# Side-chain replacements in a minibinder against hydrogenase maturation protease

The target is a hydrogenase maturation protease from Bacteroidota.

Target sequence: MLSPLSKLLNNPPGEILFVGIGNILRSDDGVGVYISNHIRPSEFISSLTVETSIENYIGKINKSDPGILILIDCVDFGQKPGYIELVPADKLTDLTFHTHNISLKKISELFNMPVLILGIQPVNTSFGEELTPVIKKTASIVLNLINKG

Starting binder sequence: MSEAEREARAMVGLYEFLGIDPQEAMREPVGRRRLVAAFRRTMRRVSEAAAEAMKRALGLSPEEVEELKREALAQ

This is the structural model for those sequences.
């Protein structure tokens, strides 16, 4: 499931910018923000937390000109909670749990580099300020992978 | 393998993961824009890799390398 991400991290085709998307007041919908806030920058890795406002960062992201953009967000894959997959943004429509009305696929077309979604299947996205234990464990696995080395 | 060659092969692997044929991407506005940007980024990195290799091989100072890079990129 995380093999494609591991391959990118071990042999990056350029700088990787991780972008944390989500609503920290909606339980597991805050997982993208949680992850992006805990990424340690390195030579090929940077992060940006946009919460529910990614459309306001298109110019900033294009100006910084990373080689790859990885959006971290909740996705309803129809899988068990904690399922995680790295997918091309153009293959993901209307499946995110963020509160913004704009499709991530349509927004992704405005970026000058390839866009991937690191999608995480939530337990729940009801009101709440904490990640569920399952999703917190998933976030830890992702962070250990990104922050190693 | 040079760093530039490593990055180029990594880019090919990314396009394979994305399911993108570069020739077809050249015909689409979004795909073309991204290919142009990728080419520009790769050219920038190749220049820096070459400068670092020259620095090591020739024993140049950081200042001399920056002067040569500036002159090379201005053309």
């Amino acid at each position: 499931m995380l093999s494609p991400l591991s391959k990118l991290l071990n042999n990056p085709p350029g700088e990787i910018l991780f972008v944390g998307i989500g609503n920290i007041l909606r339980s597991d919908d805050g997982v993208g923000v949680y992850i992006s806030n805990h990424i340690r920058p390195s030579e090929f890795i940077s992060s940006l937390t946009v919460e529910t406002s990614i459309e306001n960062y298109i110019g900033k992201i294009n100006k910084s000109d990373p080689g790859i953009l990885i959006l971290i967000d909740c996705v309803d894959f129809g899988q068990k909670p904690g399922y995680i997959e790295l997918v091309p943004a153009d293959k993901l429509t209307d499946l995110t749990f963020h509160t913004h009305n704009i499709s991530l696929k349509k927004i992704s077309e405005l970026f000058n580099m390839p866009v991937l979604i690191l999608g995480i299947q939530p337990v729940n996205t009801s009101f709440g300020e904490e990640l569920t234990p399952v999703i917190k464990k998933t976030a830890s696995i992702v962070l250990n992978l990104i922050n190693k080395g | 393998m040079s760093e530039a060659e490593r990055e180029a092969r990594a880019m090919v692997g990314l396009y394979e993961f994305l399911g993108i044929d570069p020739q077809e991407a050249m015909r689409e506005p979004v795909g073309r824009r991204r290919l142009v940007a990728a080419f520009r980024r790769t050219m920038r990195r190749v220049s820096e890799a070459a400068a670092e290799a020259m620095k090591r091989a020739l024993g140049l100072s950081p200042e001399e390398v920056e002067e040569l890079k500036r002159e090379a990129l201005a053309q």

All structures and binding outcomes here are model predictions, and experiments might show something different.

## Trial 1. Arg6Gly, Ala10Val, Arg41Leu

In the starting binder, the initial working design, Arg6 hydrogen-bonds to target Asn11 and the Pro12 backbone, Ala10 rests on target Asn11 and Pro13, and Arg41 forms a salt bridge with target Asp65. The form carrying Arg6Gly, Ala10Val and Arg41Leu is predicted to perform far worse against the target and is dropped. It has no reliable bound position, possibly because glycine and leucine cannot supply the arginines' polar contacts.

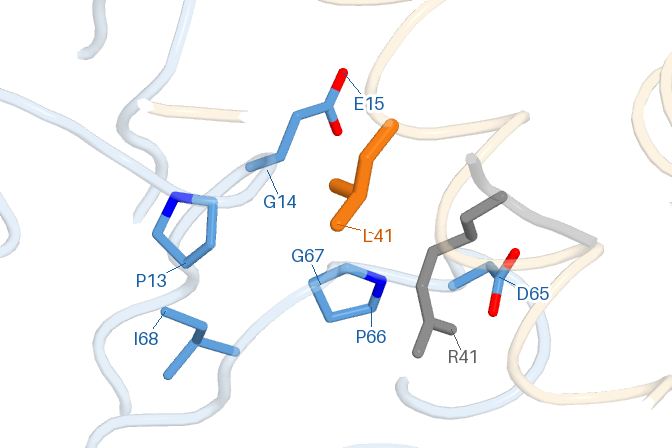
Arg41Leu is overlaid on the earlier pose, with the old side chain gray, the new one orange, and target residues including Asp65, Pro66 and Gly67 blue. In every panel, a dashed line is a polar contact in that particular model; the text counts only contacts that most of the models share.

## Trial 2. Phe17Val, Leu18Phe, Arg41Leu

Arg41Leu recurs with Phe17Val and Leu18Phe. In helix 1, binder Phe17 covers target Pro4, Leu86 and Leu116, while binder Leu18 meets target Pro88 and Pro114. The model flags the variant as binding far more loosely than the working design, which stays. Its placement is uncertain; reshaping neighboring hydrophobic side chains may spoil their fit, though the salt bridge is also removed.

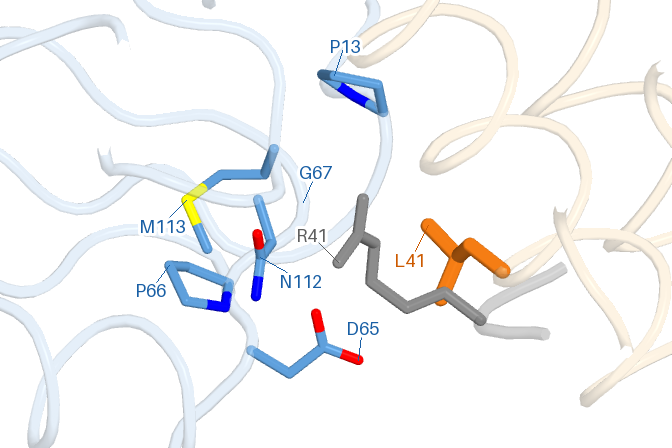
Arg41Leu appears with target Asp65, Pro66, Gly67 and Asn112.

## Trial 3. Phe17Leu, Arg34Gln, Ala38Leu

Phe17Leu accompanies two helix 3 replacements, Arg34Gln and Ala38Leu. Binder Arg34 hydrogen-bonds to the target backbone at Ser108, Phe111 and Met113, whereas binder Ala38 has no consistent contact. With these introduced, predicted affinity falls sharply, and none is kept. No dependable complex emerges. Glutamine may be too short to reach the carbonyls that arginine bridges, but its effect is not isolated.

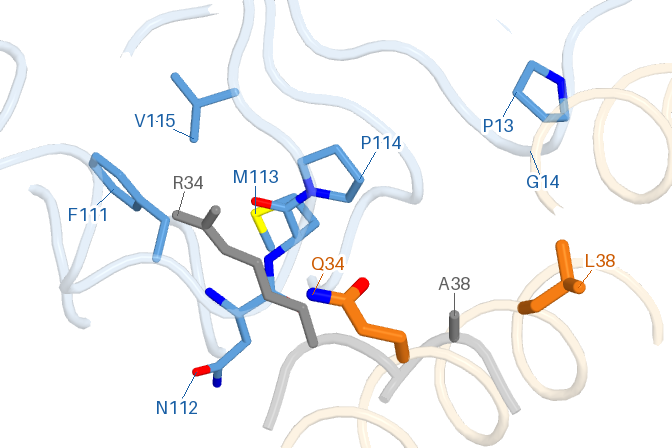
Arg34Gln and Ala38Leu are overlaid on the earlier pose near target Phe111, Asn112 and Met113.

## Trial 4. Arg6Asp, Phe17Met, Arg33Tyr

Binder Arg33, in helix 3, hydrogen-bonds to target Asn112 and the backbone of Glu109 and Phe111. Introducing Arg33Tyr with Arg6Asp and Phe17Met gives a large decline in computed binding, so the working design stands. The new contacts are unresolved. Losing arginine hydrogen-bond donors on both interface helices is a plausible contributor.

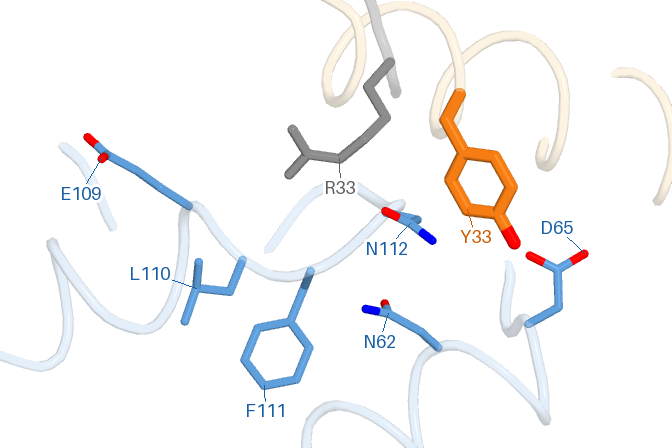
Arg33Tyr is overlaid on the earlier pose near target Glu109, Phe111 and Asn112.

## Trial 5. Ala8Ser

Ala8Ser adds a hydroxyl at a helix 1 position that makes no lasting target contact. This form is predicted to perform much worse than the working design and is set aside. The model cannot place it reliably, and the contacts do not explain why.

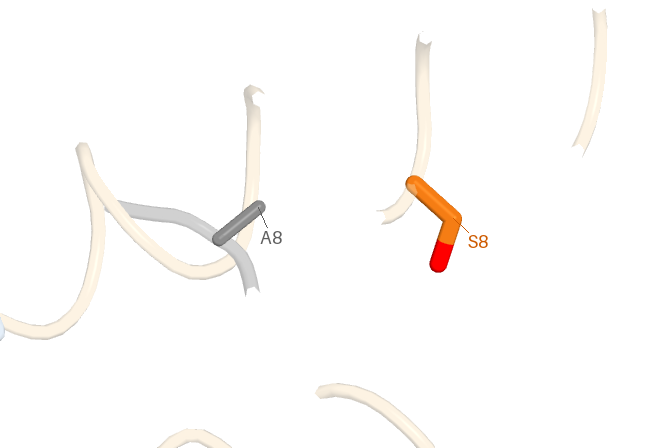
Ala8Ser is overlaid on the earlier pose, with no target residue close enough to draw.

## Trial 6. Glu3Lys, Phe17Thr, Arg41His

Glu3Lys reverses the charge of a binder residue that grazes target Phe44. Phe17Thr alters the contact with the target's hydrophobic strands, and Arg41His the partner of target Asp65. The prediction flags this set as far looser than the working design, and it is discarded. Its binding mode is undetermined. Threonine offers less nonpolar surface and histidine is usually uncharged; either could matter.

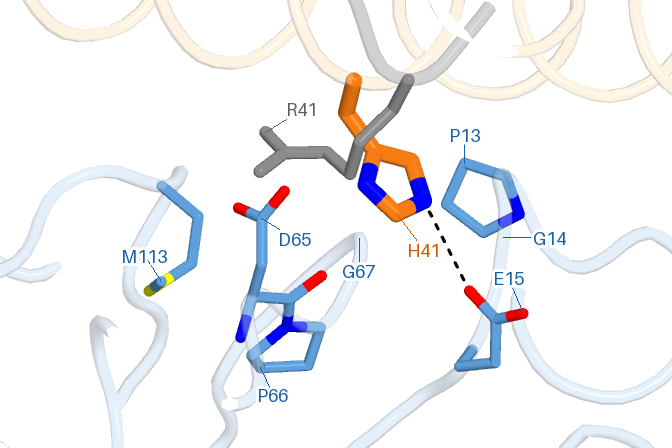
Arg41His appears with target Asp65, Pro66 and Gly67.

## Trial 7. Met11Glu, Gly13Ala, Phe17Leu

In helix 1, binder Met11 brushes target Pro13, and binder Gly13 has no regular partner. With Met11Glu, Gly13Ala and Phe17Leu introduced, modelled affinity drops steeply, and the working design is retained. No clear interface results. Leucine may cover the hydrophobic patch less fully than phenylalanine, and the added charge may also be unwelcome.

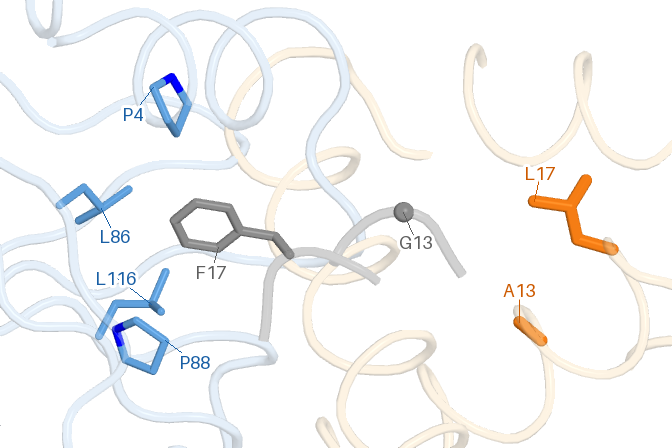
Phe17Leu and Gly13Ala are overlaid on the earlier pose near target Pro4, Leu86, Pro88 and Leu116.

## Trial 8. Ala37Pro

Binder Ala37 sits within helix 3, against target Asn112. Introducing Ala37Pro brings a large decline in predicted binding, and it is rejected. The variant docks only uncertainly. Proline lacks a backbone amide hydrogen and probably distorts the helix that presents binder Arg33, Arg34 and Arg41.

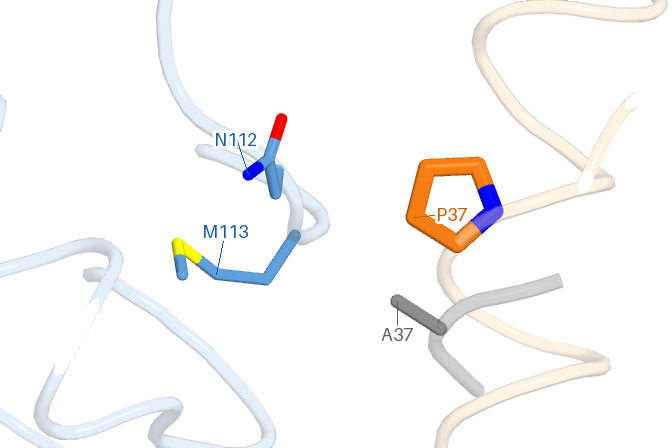
Ala37Pro appears with target Asn112 and Met113.

## Trial 9. Glu7Pro, Met11Glu, Phe17Leu

Met11Glu and Phe17Leu return with Glu7Pro, which replaces a residue lightly touching target Pro12, Pro13 and Phe44. This form is computed to perform far worse than the working design and is dropped. Its contacts cannot be assigned. Proline may disturb helix 1, but the other two replacements also appear in a large loss without it.

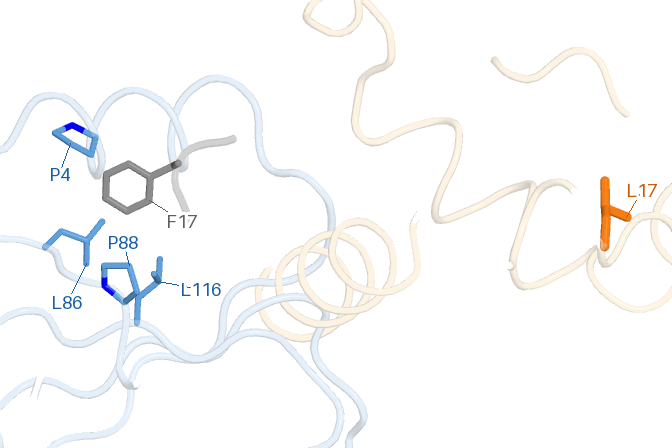
Phe17Leu is overlaid on the earlier pose near target Pro4, Leu86, Pro88 and Leu116.

## Trial 10. Glu3Leu, Ala10Ile, Arg33Pro

Glu3Leu and Ala10Ile put bulky nonpolar groups at positions near target Phe44 and Pro13, respectively, while Arg33Pro replaces a hydrogen-bond partner of target Asn112. The model flags much looser binding, so the working design is unchanged. No trustworthy arrangement is found. Crowding at binder position 10 and a kink in helix 3 are both possible causes.

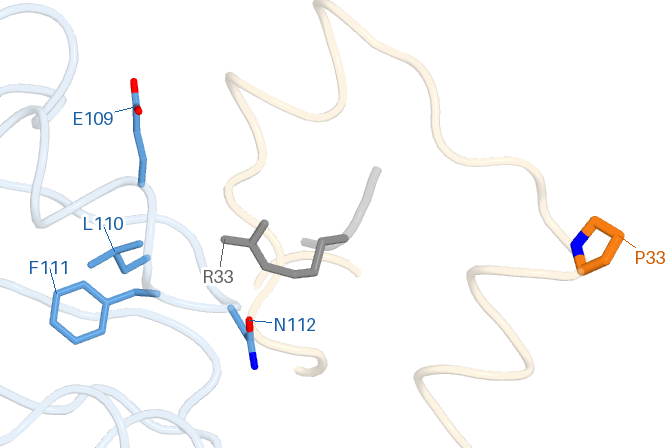
Arg33Pro is overlaid on the earlier pose near target Glu109, Leu110, Phe111 and Asn112.

## Trial 11. Leu14Phe

Binder Leu14, in helix 1, nestles against target Ile68 and Pro114. With Leu14Phe introduced, predicted affinity falls greatly, and leucine is kept. The ring's contacts remain unknown. Because both residues are hydrophobic, this single replacement suggests that the site selects for size and shape.

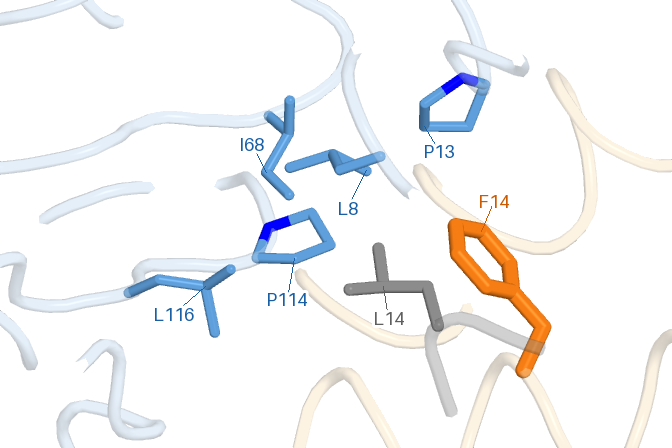
Leu14Phe appears with target Leu8, Pro13, Ile68, Pro114 and Leu116.

## Trial 12. Arg33Gln, Ala37Thr, Arg41Lys

Binder Arg33 and Ala37 both meet target Asn112, while binder Arg41 lies along target Asp65, Pro66 and Gly67. Introducing Arg33Gln, Ala37Thr and Arg41Lys yields a decline in computed binding, milder than the preceding ones, and the set is not adopted. Placement is again doubtful. Retaining a positive charge through lysine and a hydrogen-bond donor through glutamine may soften the loss.

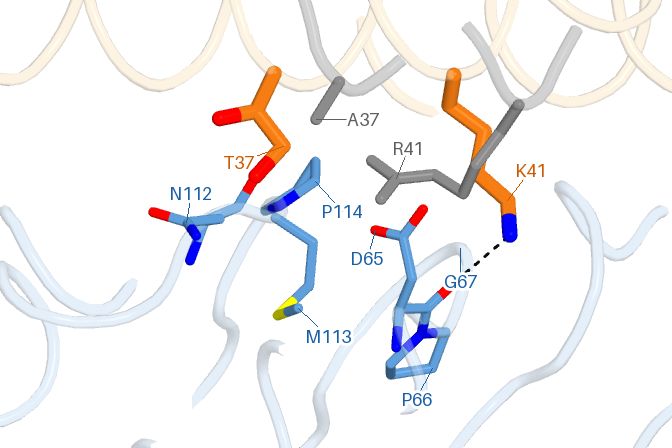
Arg41Lys and Ala37Thr appear with target Asp65, Pro66 and Asn112.

## Trial 13. Ser47Ala

Ser47Ala removes a hydroxyl from a binder loop residue with no persistent target contact. The alanine form is predicted to perform far worse than the working design, so serine stays. It has no well-defined bound position. The contacts offer no explanation, although serine might stabilize the binder's own loop.

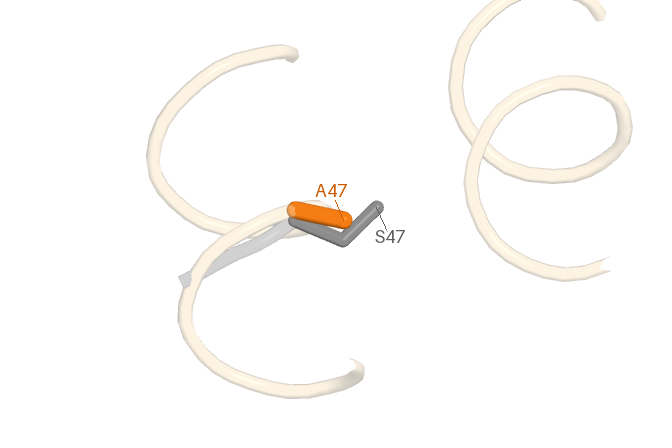
Ser47Ala is overlaid on the earlier pose, with no target residue near enough to show.

## Trial 14. Arg41Val

Arg41Val alone replaces the residue that pairs with target Asp65 and hydrogen-bonds to the target's Pro66 backbone. The model flags it as far looser than the working design, and arginine remains. No credible complex is obtained. Short, uncharged valine can make neither side-chain interaction, which suggests a need for reach and positive charge, consistent with the leucine, histidine and lysine variants.

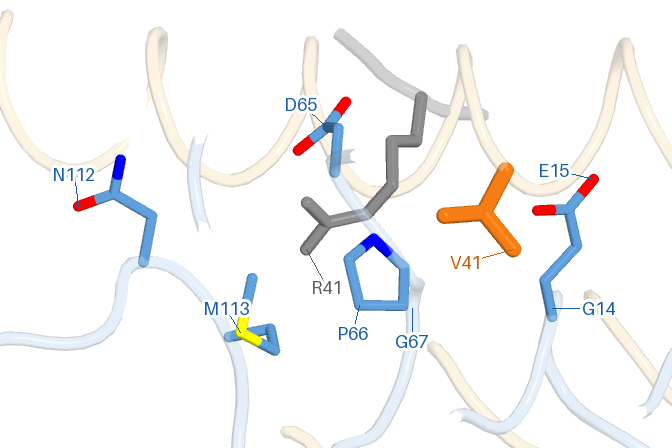
Arg41Val is overlaid on the earlier pose near target Asp65, Pro66 and Gly67.

## Trial 15. Ala8Ser, Glu28Thr, Ala57Arg

Ala8Ser returns with Glu28Thr in a loop and Ala57Arg in helix 4. None of the original residues consistently touches the target. With these introduced, predicted affinity rises greatly, and all three enter the working design.

The new residues also lack stable target contacts. Elsewhere, binder Arg33 gains packing against target Asn112, and binder Val30 loses its contact with target Glu109. The effect is probably indirect, perhaps through the binder's fold or its more positive charge. Since Ala8Ser alone is unfavorable, one or both companions appear to offset it or alter its effect.

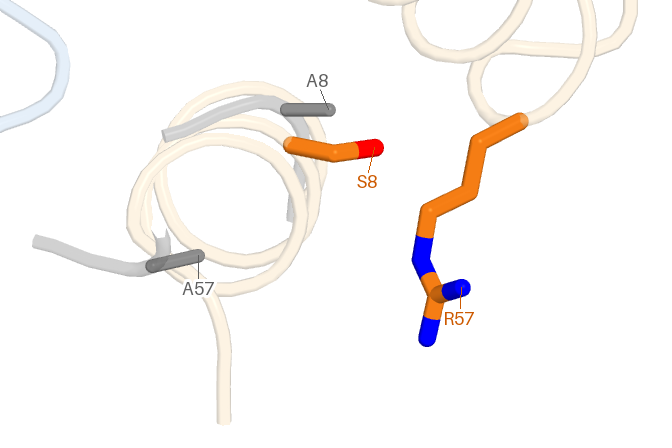
Ala8Ser and Ala57Arg are shown, with no target residue close enough to draw.

## Trial 16. Lys55Leu

Binder Lys55 lies in helix 4 without a sustained target contact. Introducing Lys55Leu gives a large improvement in predicted binding over the updated working design, and it is kept. Leucine likewise stays off the interface, but binder Arg34 now also lies against target Pro114. Leucine may stabilize the binder's helices and so help position helix 3, though the contacts do not establish this.

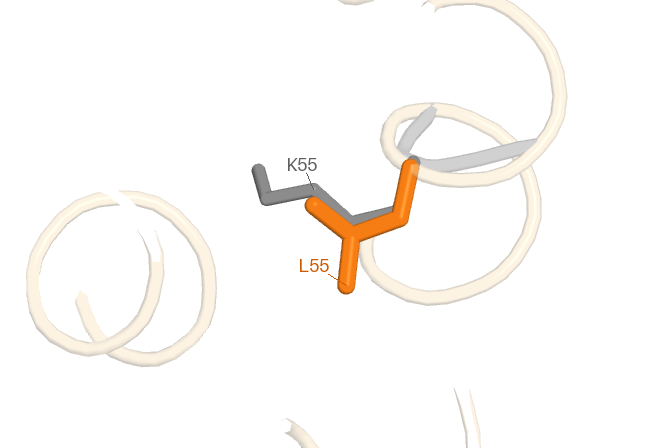
Lys55Leu is shown, with no target residue within drawing range.

## The resulting design and what the target favors

The best design carries Ala8Ser, Glu28Thr, Lys55Leu and Ala57Arg. It is predicted to bind far better than the starting binder, with a confidently modelled interface.

Final binder sequence: MSEAERESRAMVGLYEFLGIDPQEAMRTPVGRRRLVAAFRRTMRRVSEAAAEAMLRRLGLSPEEVEELKREALAQ

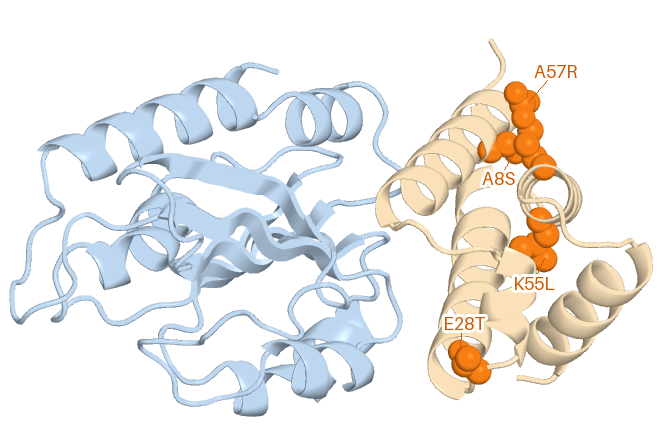
The whole final complex shows the target in pale blue, the binder in pale orange, and side chains that differ from the start as orange spheres.

On helix 1, the predictions favor a closely fitted nonpolar face. Binder Phe17 spreads its ring over target Pro4, Leu86, Pro88 and Leu116. Binder Leu14 fits against target Pro13, Ile68 and Pro114, and binder Leu18 against target Pro88 and Pro114. Binder Arg6 and the small Ala10 adjoin target Asn11.

On helix 3, they favor long, positively charged hydrogen-bond donors. Binder Arg33 and Arg34 engage backbone carbonyls between target Ser108 and Met113 and contact target Asn112, while binder Arg41 and Arg44 form salt bridges with target Asp65.

Single replacements in the binder argue against phenylalanine at 14, proline at 37, valine at 41, alanine at 47 and serine at 8 on its own. The other interface preferences rest on combined replacements or, for Arg44, on contacts alone. Overall, the predictions favor preserving the nonpolar face and the arginines while adjusting positions away from the interface, as with leucine at 55.